# Nanobody mutations against a putative pterin-4-alpha-carbinolamine dehydratase

The target is a putative pterin-4-alpha-carbinolamine dehydratase from the Terrabacteria group.

Target sequence: MSDAADKNVLDDEQITEALAELPGWAHTEGALTFTAKCESAEAAIGLFDKIAAAAENANHHPDVLWSYNEITVDLSSHDVGGVTQRDTRLAKTISGLAEAAGAQVYDGQD

Starting nanobody, numbered sequentially along the chain: QVQLVESGGGLVQAGGSLRLSCAASGSISSLHRAGWYRQAPGKQRELVAAILGFRQIVYADSVKGRFTLSRDNAKNTVYLQMNSLKPEDTAVYYCNVLDYREYWGQGTQVTVSS

All structures and outcomes here are computed rather than measured, so every statement about binding is a prediction.

## Trial 1: F54→Y/R101→Y

Problem: Binder F54 in CDR2 packs against target D63, V64, L65, T72, V73 and D74, while binder R101 in CDR3 grazes target Y68. Does tyrosine suit both positions?

Solution: The variant ranks far lower than the starting design, which remains the template for further mutations. No reliable pose emerges. The added hydroxyl may crowd position 54, but neither mutation is isolated.

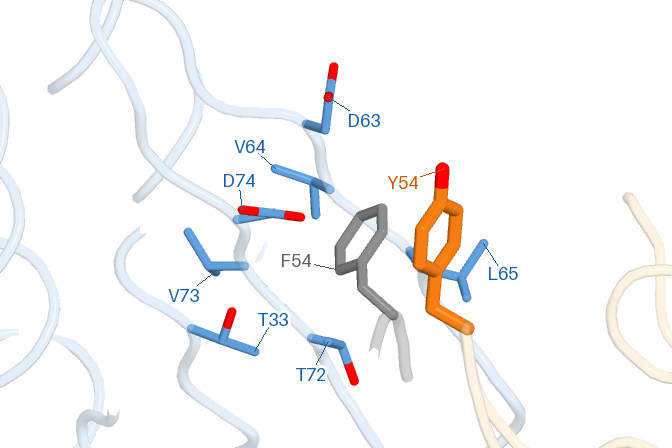
F54→Y near target D63, L65 and D74, with the old side chain gray, the new one orange and target residues blue. Only one of the repeated predictions is pictured each time, with dashes for its possible hydrogen bonds; some don't hold up in repeat predictions, and the text doesn't count them.

## Trial 2: F54→W/V58→I

Problem: Binder F54 lies across the target's strands, and binder V58 in CDR2 touches target Y106. What happens when both grow?

Solution: The pair ranks far lower, with no dependable placement. Tryptophan may be too bulky in these surroundings.

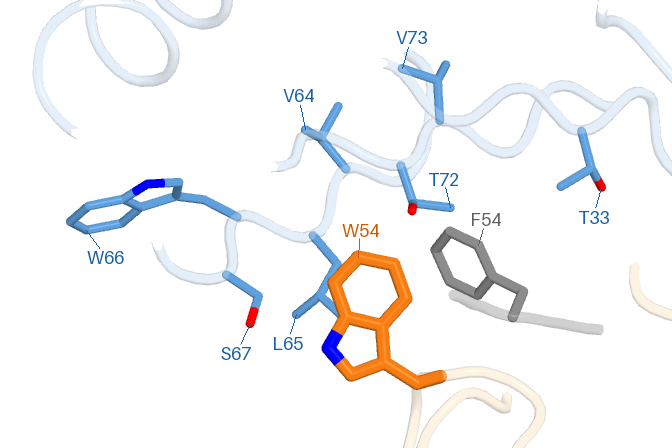
F54→W beside target V64, L65 and T72.

## Trial 3: R55→S/Y100→W

Problem: Binder R55 in CDR2 forms salt bridges with target E29 and D74, and binder Y100 in CDR3 brushes target Y68. How do serine and tryptophan compare?

Solution: They rank far lower and leave the pose uncertain. Serine cannot form those salt bridges, making it the likelier cause.

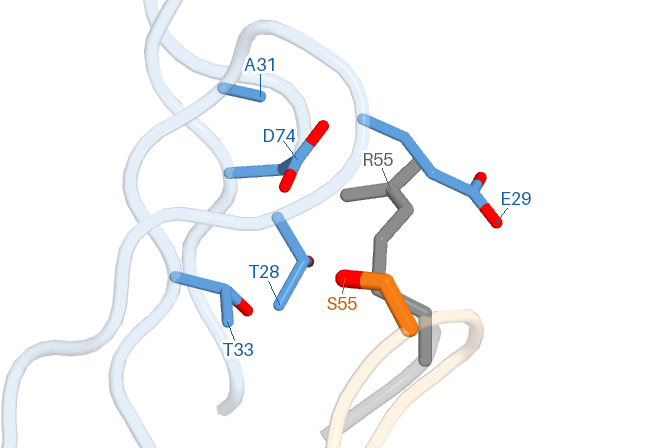
R55→S overlaid on the template's pose, near target E29 and D74.

## Trial 4: L52→F/L98→I

Problem: Binder L52 in CDR2 rests against target T35 and Y106, and binder L98 in CDR3 against target E70. Do differently shaped hydrophobic side chains help?

Solution: This design ranks far lower. Its contacts are too uncertain to explain why.

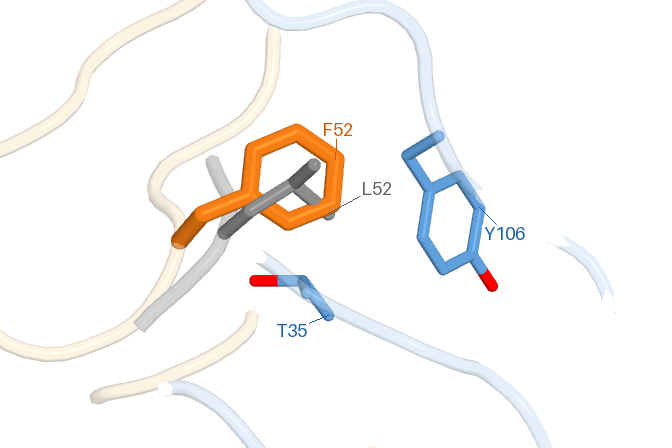
L52→F beside target T35 and Y106.

## Trial 5: V58→I/L98→K

Problem: Binder V58 meets target Y106, and nonpolar binder L98 meets acidic target E70. What do isoleucine and lysine bring?

Solution: The variant ranks higher and becomes the template. Binder I58 keeps the contact with target Y106. Binder K98 forms a salt bridge with target E70, hydrogen bonds to target N69 and lies against target S67 and Y68. These polar contacts plausibly outweigh the nearby positive charge of target K37, though either mutation may contribute.

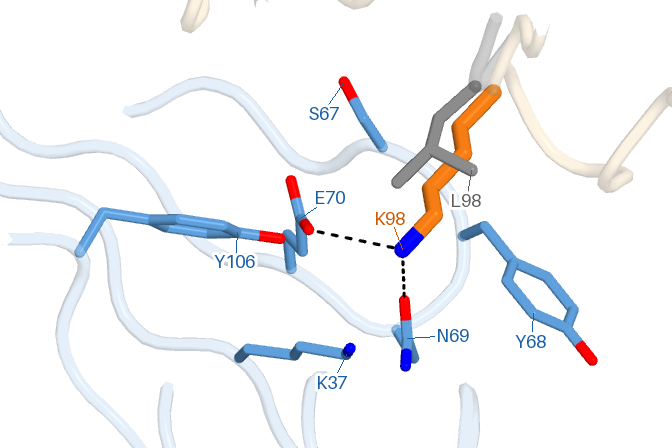
L98→K among target K37, N69 and E70.

## Trial 6: F54→Y/Y100→L

Problem: Binder F54 covers the patch around target L65, while binder Y100 only skims target Y68. How do tyrosine and leucine fare?

Solution: They rank far lower, without a settled pose. A second loss involving F54→Y suggests that this patch accommodates the hydroxyl poorly.

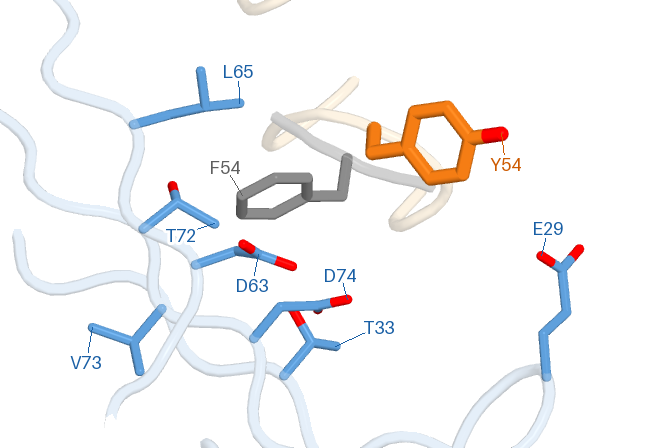
F54→Y overlaid on the template's pose, near target D63, L65 and D74.

## Trial 7: R33→Y/Y59→H

Problem: Binder R33 in CDR1 makes a salt bridge with target E70 and a hydrogen bond to target Y106. Binder Y59 in CDR2 grazes target G108. What follows from tyrosine and histidine here?

Solution: The rank is about the same, and the template stays. Binder Y33 packs against target S67 and E70 and hydrogen bonds to target T72, perhaps offsetting the lost salt bridge. Binder H59 just reaches target D110.

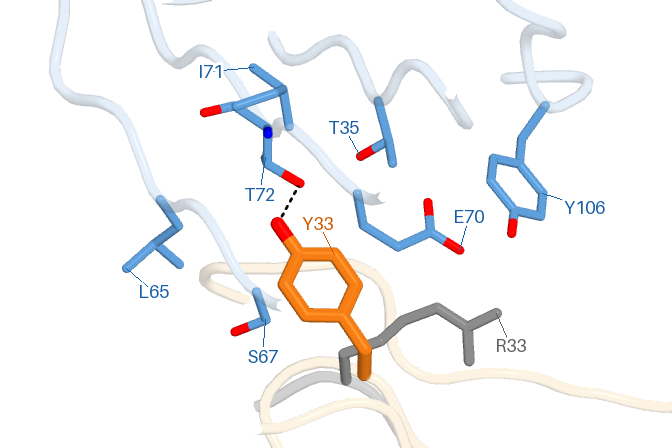
R33→Y near target S67, E70 and T72.

## Trial 8: R33→Y/F54→V

Problem: Binder R33 pairs with target E70, and binder F54 sits against target L65 and its neighbors. What if they become tyrosine and valine?

Solution: The result ranks far lower and cannot be placed reliably. Since R33→Y is tolerated in trial 7, the likely problem is that valine underfills the space left by the ring.

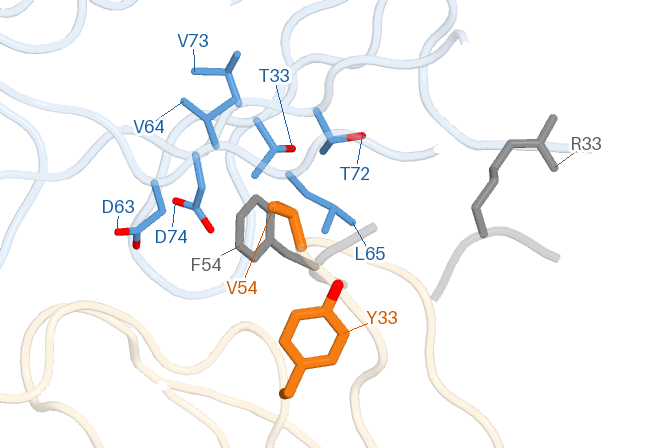
R33→Y/F54→V, with target D63, L65 and T72.

## Trial 9: K98→R/D99→H

Problem: Binder K98 engages target N69 and E70, while binder D99 shares a backbone hydrogen bond with target Y68. Can arginine and histidine take over?

Solution: The pair ranks far lower, with no trustworthy pose. Arginine keeps the charge, but its broader tip may fit poorly. Histidine could also disturb the loop.

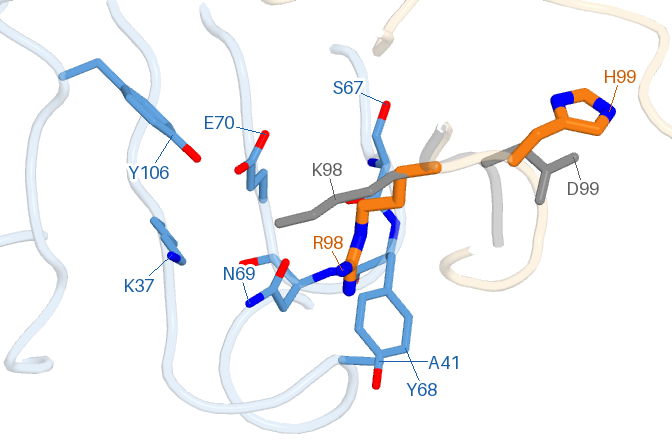
K98→R/D99→H overlaid on the template's pose, near target Y68, N69 and E70.

## Trial 10: F54→V/K98→Y

Problem: Binder F54 packs around target L65, and binder K98 pairs with target E70. What is the effect of valine and tyrosine?

Solution: The design ranks far lower, and its placement is unclear. Losing either the ring at 54 or the charge at 98 could account for this.

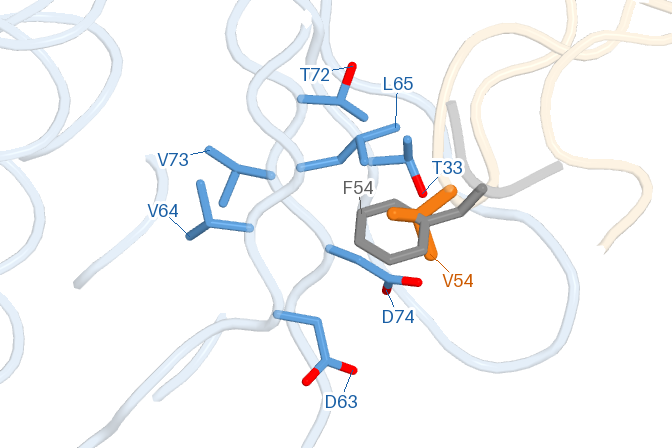
F54→V beside target D63, L65 and D74.

## Trial 11: K98→R/E102→P

Problem: In CDR3, binder K98 bonds to target N69 and E70, and binder E102 leans on target Y68. Do arginine and proline suit this loop?

Solution: Together they rank far lower, yielding no reliable complex. Suspicion falls on K98→R again, although proline may also distort the backbone.

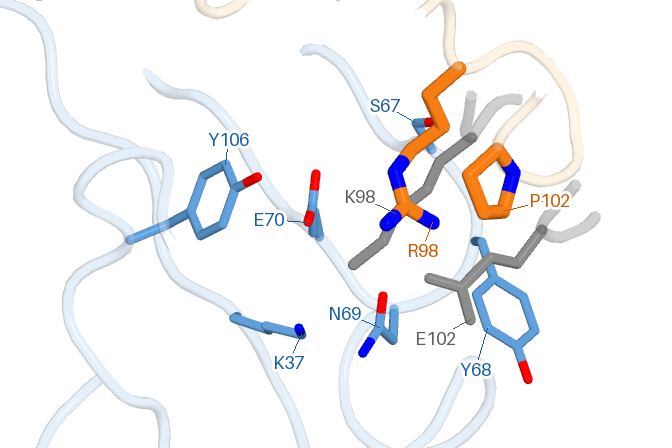
K98→R/E102→P near target K37, Y68 and E70.

## Trial 12: Q56→R/R101→E

Problem: Binder Q56 in CDR2 lightly touches target A26 and T33, and binder R101 grazes target Y68. What comes of adding one charge and reversing another?

Solution: This variant ranks higher and is the new template. Binder R56 packs against target A26 and T33, hydrogen bonds to the backbone of target G24 and forms a salt bridge with target D110. Binder I58, Y59 and K64 gain contacts with target Q109. Binder E101 still only grazes target Y68, so arginine's reach and charge are the likelier, though unproven, explanation.

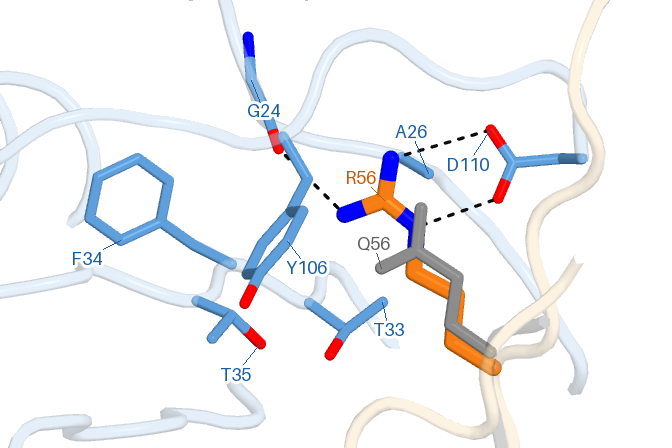
Q56→R among target G24, A26, T33 and D110.

## Trial 13: S29→V/K98→R

Problem: Binder S29 in CDR1 has no consistent target contact, while binder K98 holds target N69 and E70. Where do valine and arginine leave the design?

Solution: It ranks far lower, its pose unresolved. K98→R now accompanies losses with three different partners, suggesting that lysine's shape matters as well as its charge.

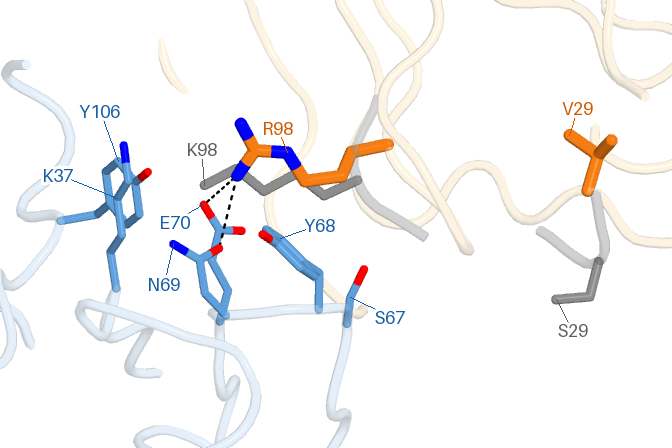
S29→V/K98→R, with target N69 and E70.

## Trial 14: L52→S/Y59→H

Problem: Binder L52 touches target Y106, and binder Y59 now shares a backbone hydrogen bond with target Q109. How do serine and histidine perform?

Solution: They rank far lower, with no convincing pose. Serine probably sacrifices hydrophobic packing. Y59→H is tolerated in trial 7, but that precedes the backbone bond, so it may also contribute.

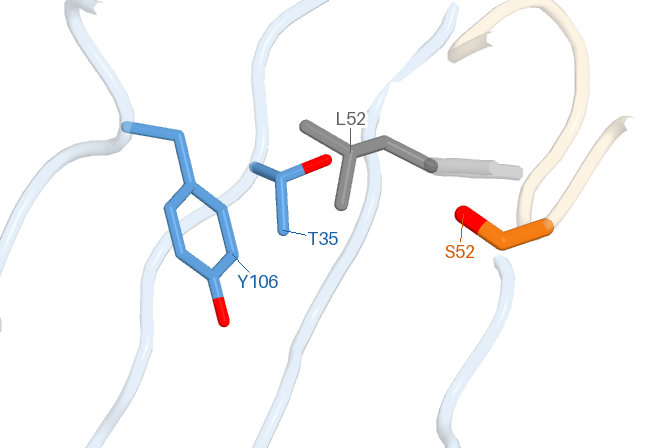
L52→S beside target T35 and Y106.

## Trial 15: R33→S/F54→W

Problem: Binder R33 contacts target S67, E70 and Y106, and binder F54 contacts target D63, L65 and D74. What if the first shrinks while the second grows?

Solution: The combination ranks higher and becomes the template. Binder S33 hydrogen bonds to target E70, binder W54 keeps the ring's contacts and adds target V64, and binder L52 regains packing on target T35. Given the loss with F54→W in trial 2, context seems decisive: serine, or the mutations adopted earlier, may let the larger ring settle.

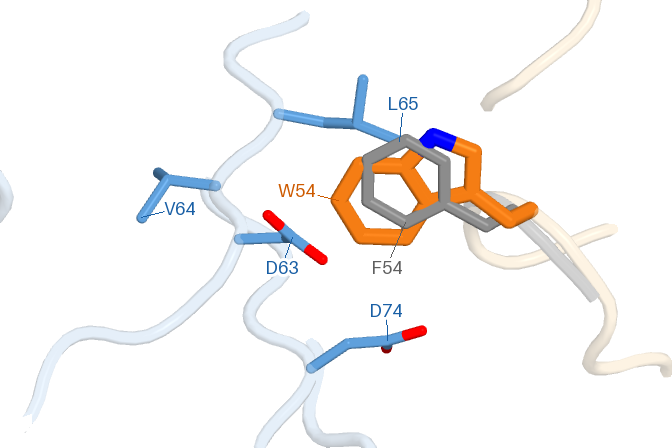
F54→W against target D63, V64, L65 and D74.

## Trial 16: G53→L/R56→K

Problem: Binder G53 in CDR2 skims target L65 and T72, while binder R56 links target G24 and D110. Do leucine and lysine fit?

Solution: The variant ranks far lower and lacks a dependable pose. Leucine may crowd the loop, or lysine may fail to reproduce arginine's bonds.

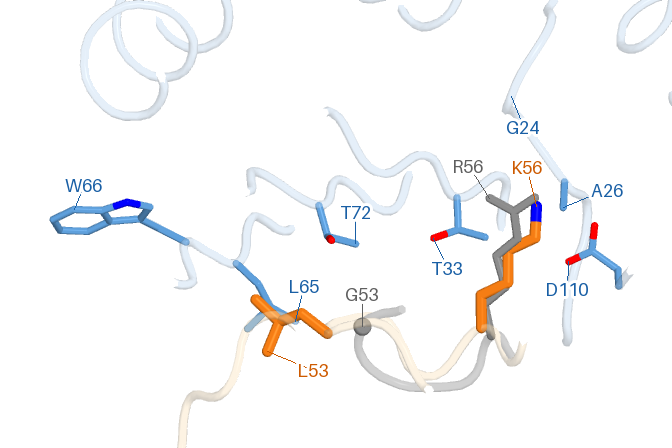
G53→L/R56→K overlaid on the template's pose, near target G24, L65 and D110.

## Trial 17: I58→V/E102→M

Problem: Binder I58 nestles against target Y106, G108, Q109 and D110, and binder E102 against target Y68. What do valine and methionine change?

Solution: The pair ranks far lower, with uncertain placement. Reduced packing at 58 and the lost charge at 102 are both possible causes.

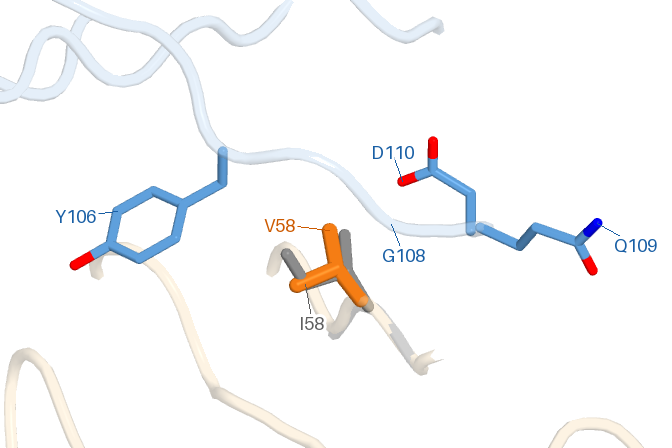
I58→V overlaid on the template's pose, near target Y106, Q109 and D110.

## The final design

The best design comes from trial 15 and carries R33→S/F54→W/Q56→R/V58→I/L98→K/R101→E. It ranks far higher than the start, and its predicted interface is moderately confident.

Final sequence: QVQLVESGGGLVQAGGSLRLSCAASGSISSLHSAGWYRQAPGKQRELVAAILGWRRIIYADSVKGRFTLSRDNAKNTVYLQMNSLKPEDTAVYYCNVKDYEEYWGQGTQVTVSS

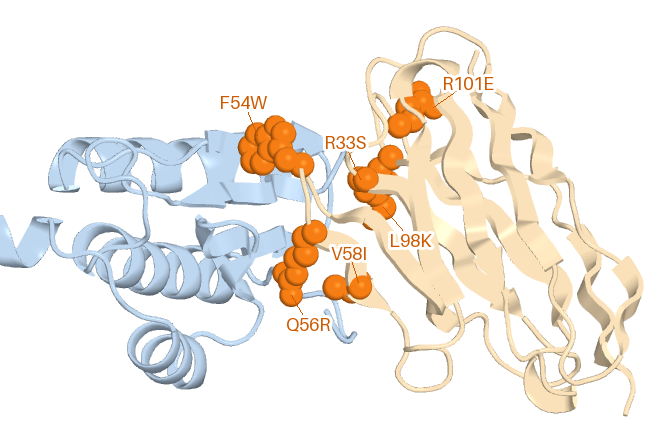
The final complex, with the target pale blue, the binder pale orange and side chains that differ from the start as orange spheres.

## What this target wants

The predictions favor an interface carried largely by CDR2. Binder position 54 takes a large aromatic against the strands around target L65: phenylalanine, or tryptophan in the final context with binder S33. Binder R55 and R56 pair with acidic target E29, D74 and D110, while aliphatic binder L52 and I58 pack against target Y106. In CDR3, lysine at 98 is favored for engaging target N69 and E70.

The predictions argue against tyrosine or valine at binder position 54 and arginine at 98. More tentatively, they disfavor shrinking binder residues 52, 55, 56 or 58, or enlarging 53. Because every trial pairs two mutations, these preferences remain inferences.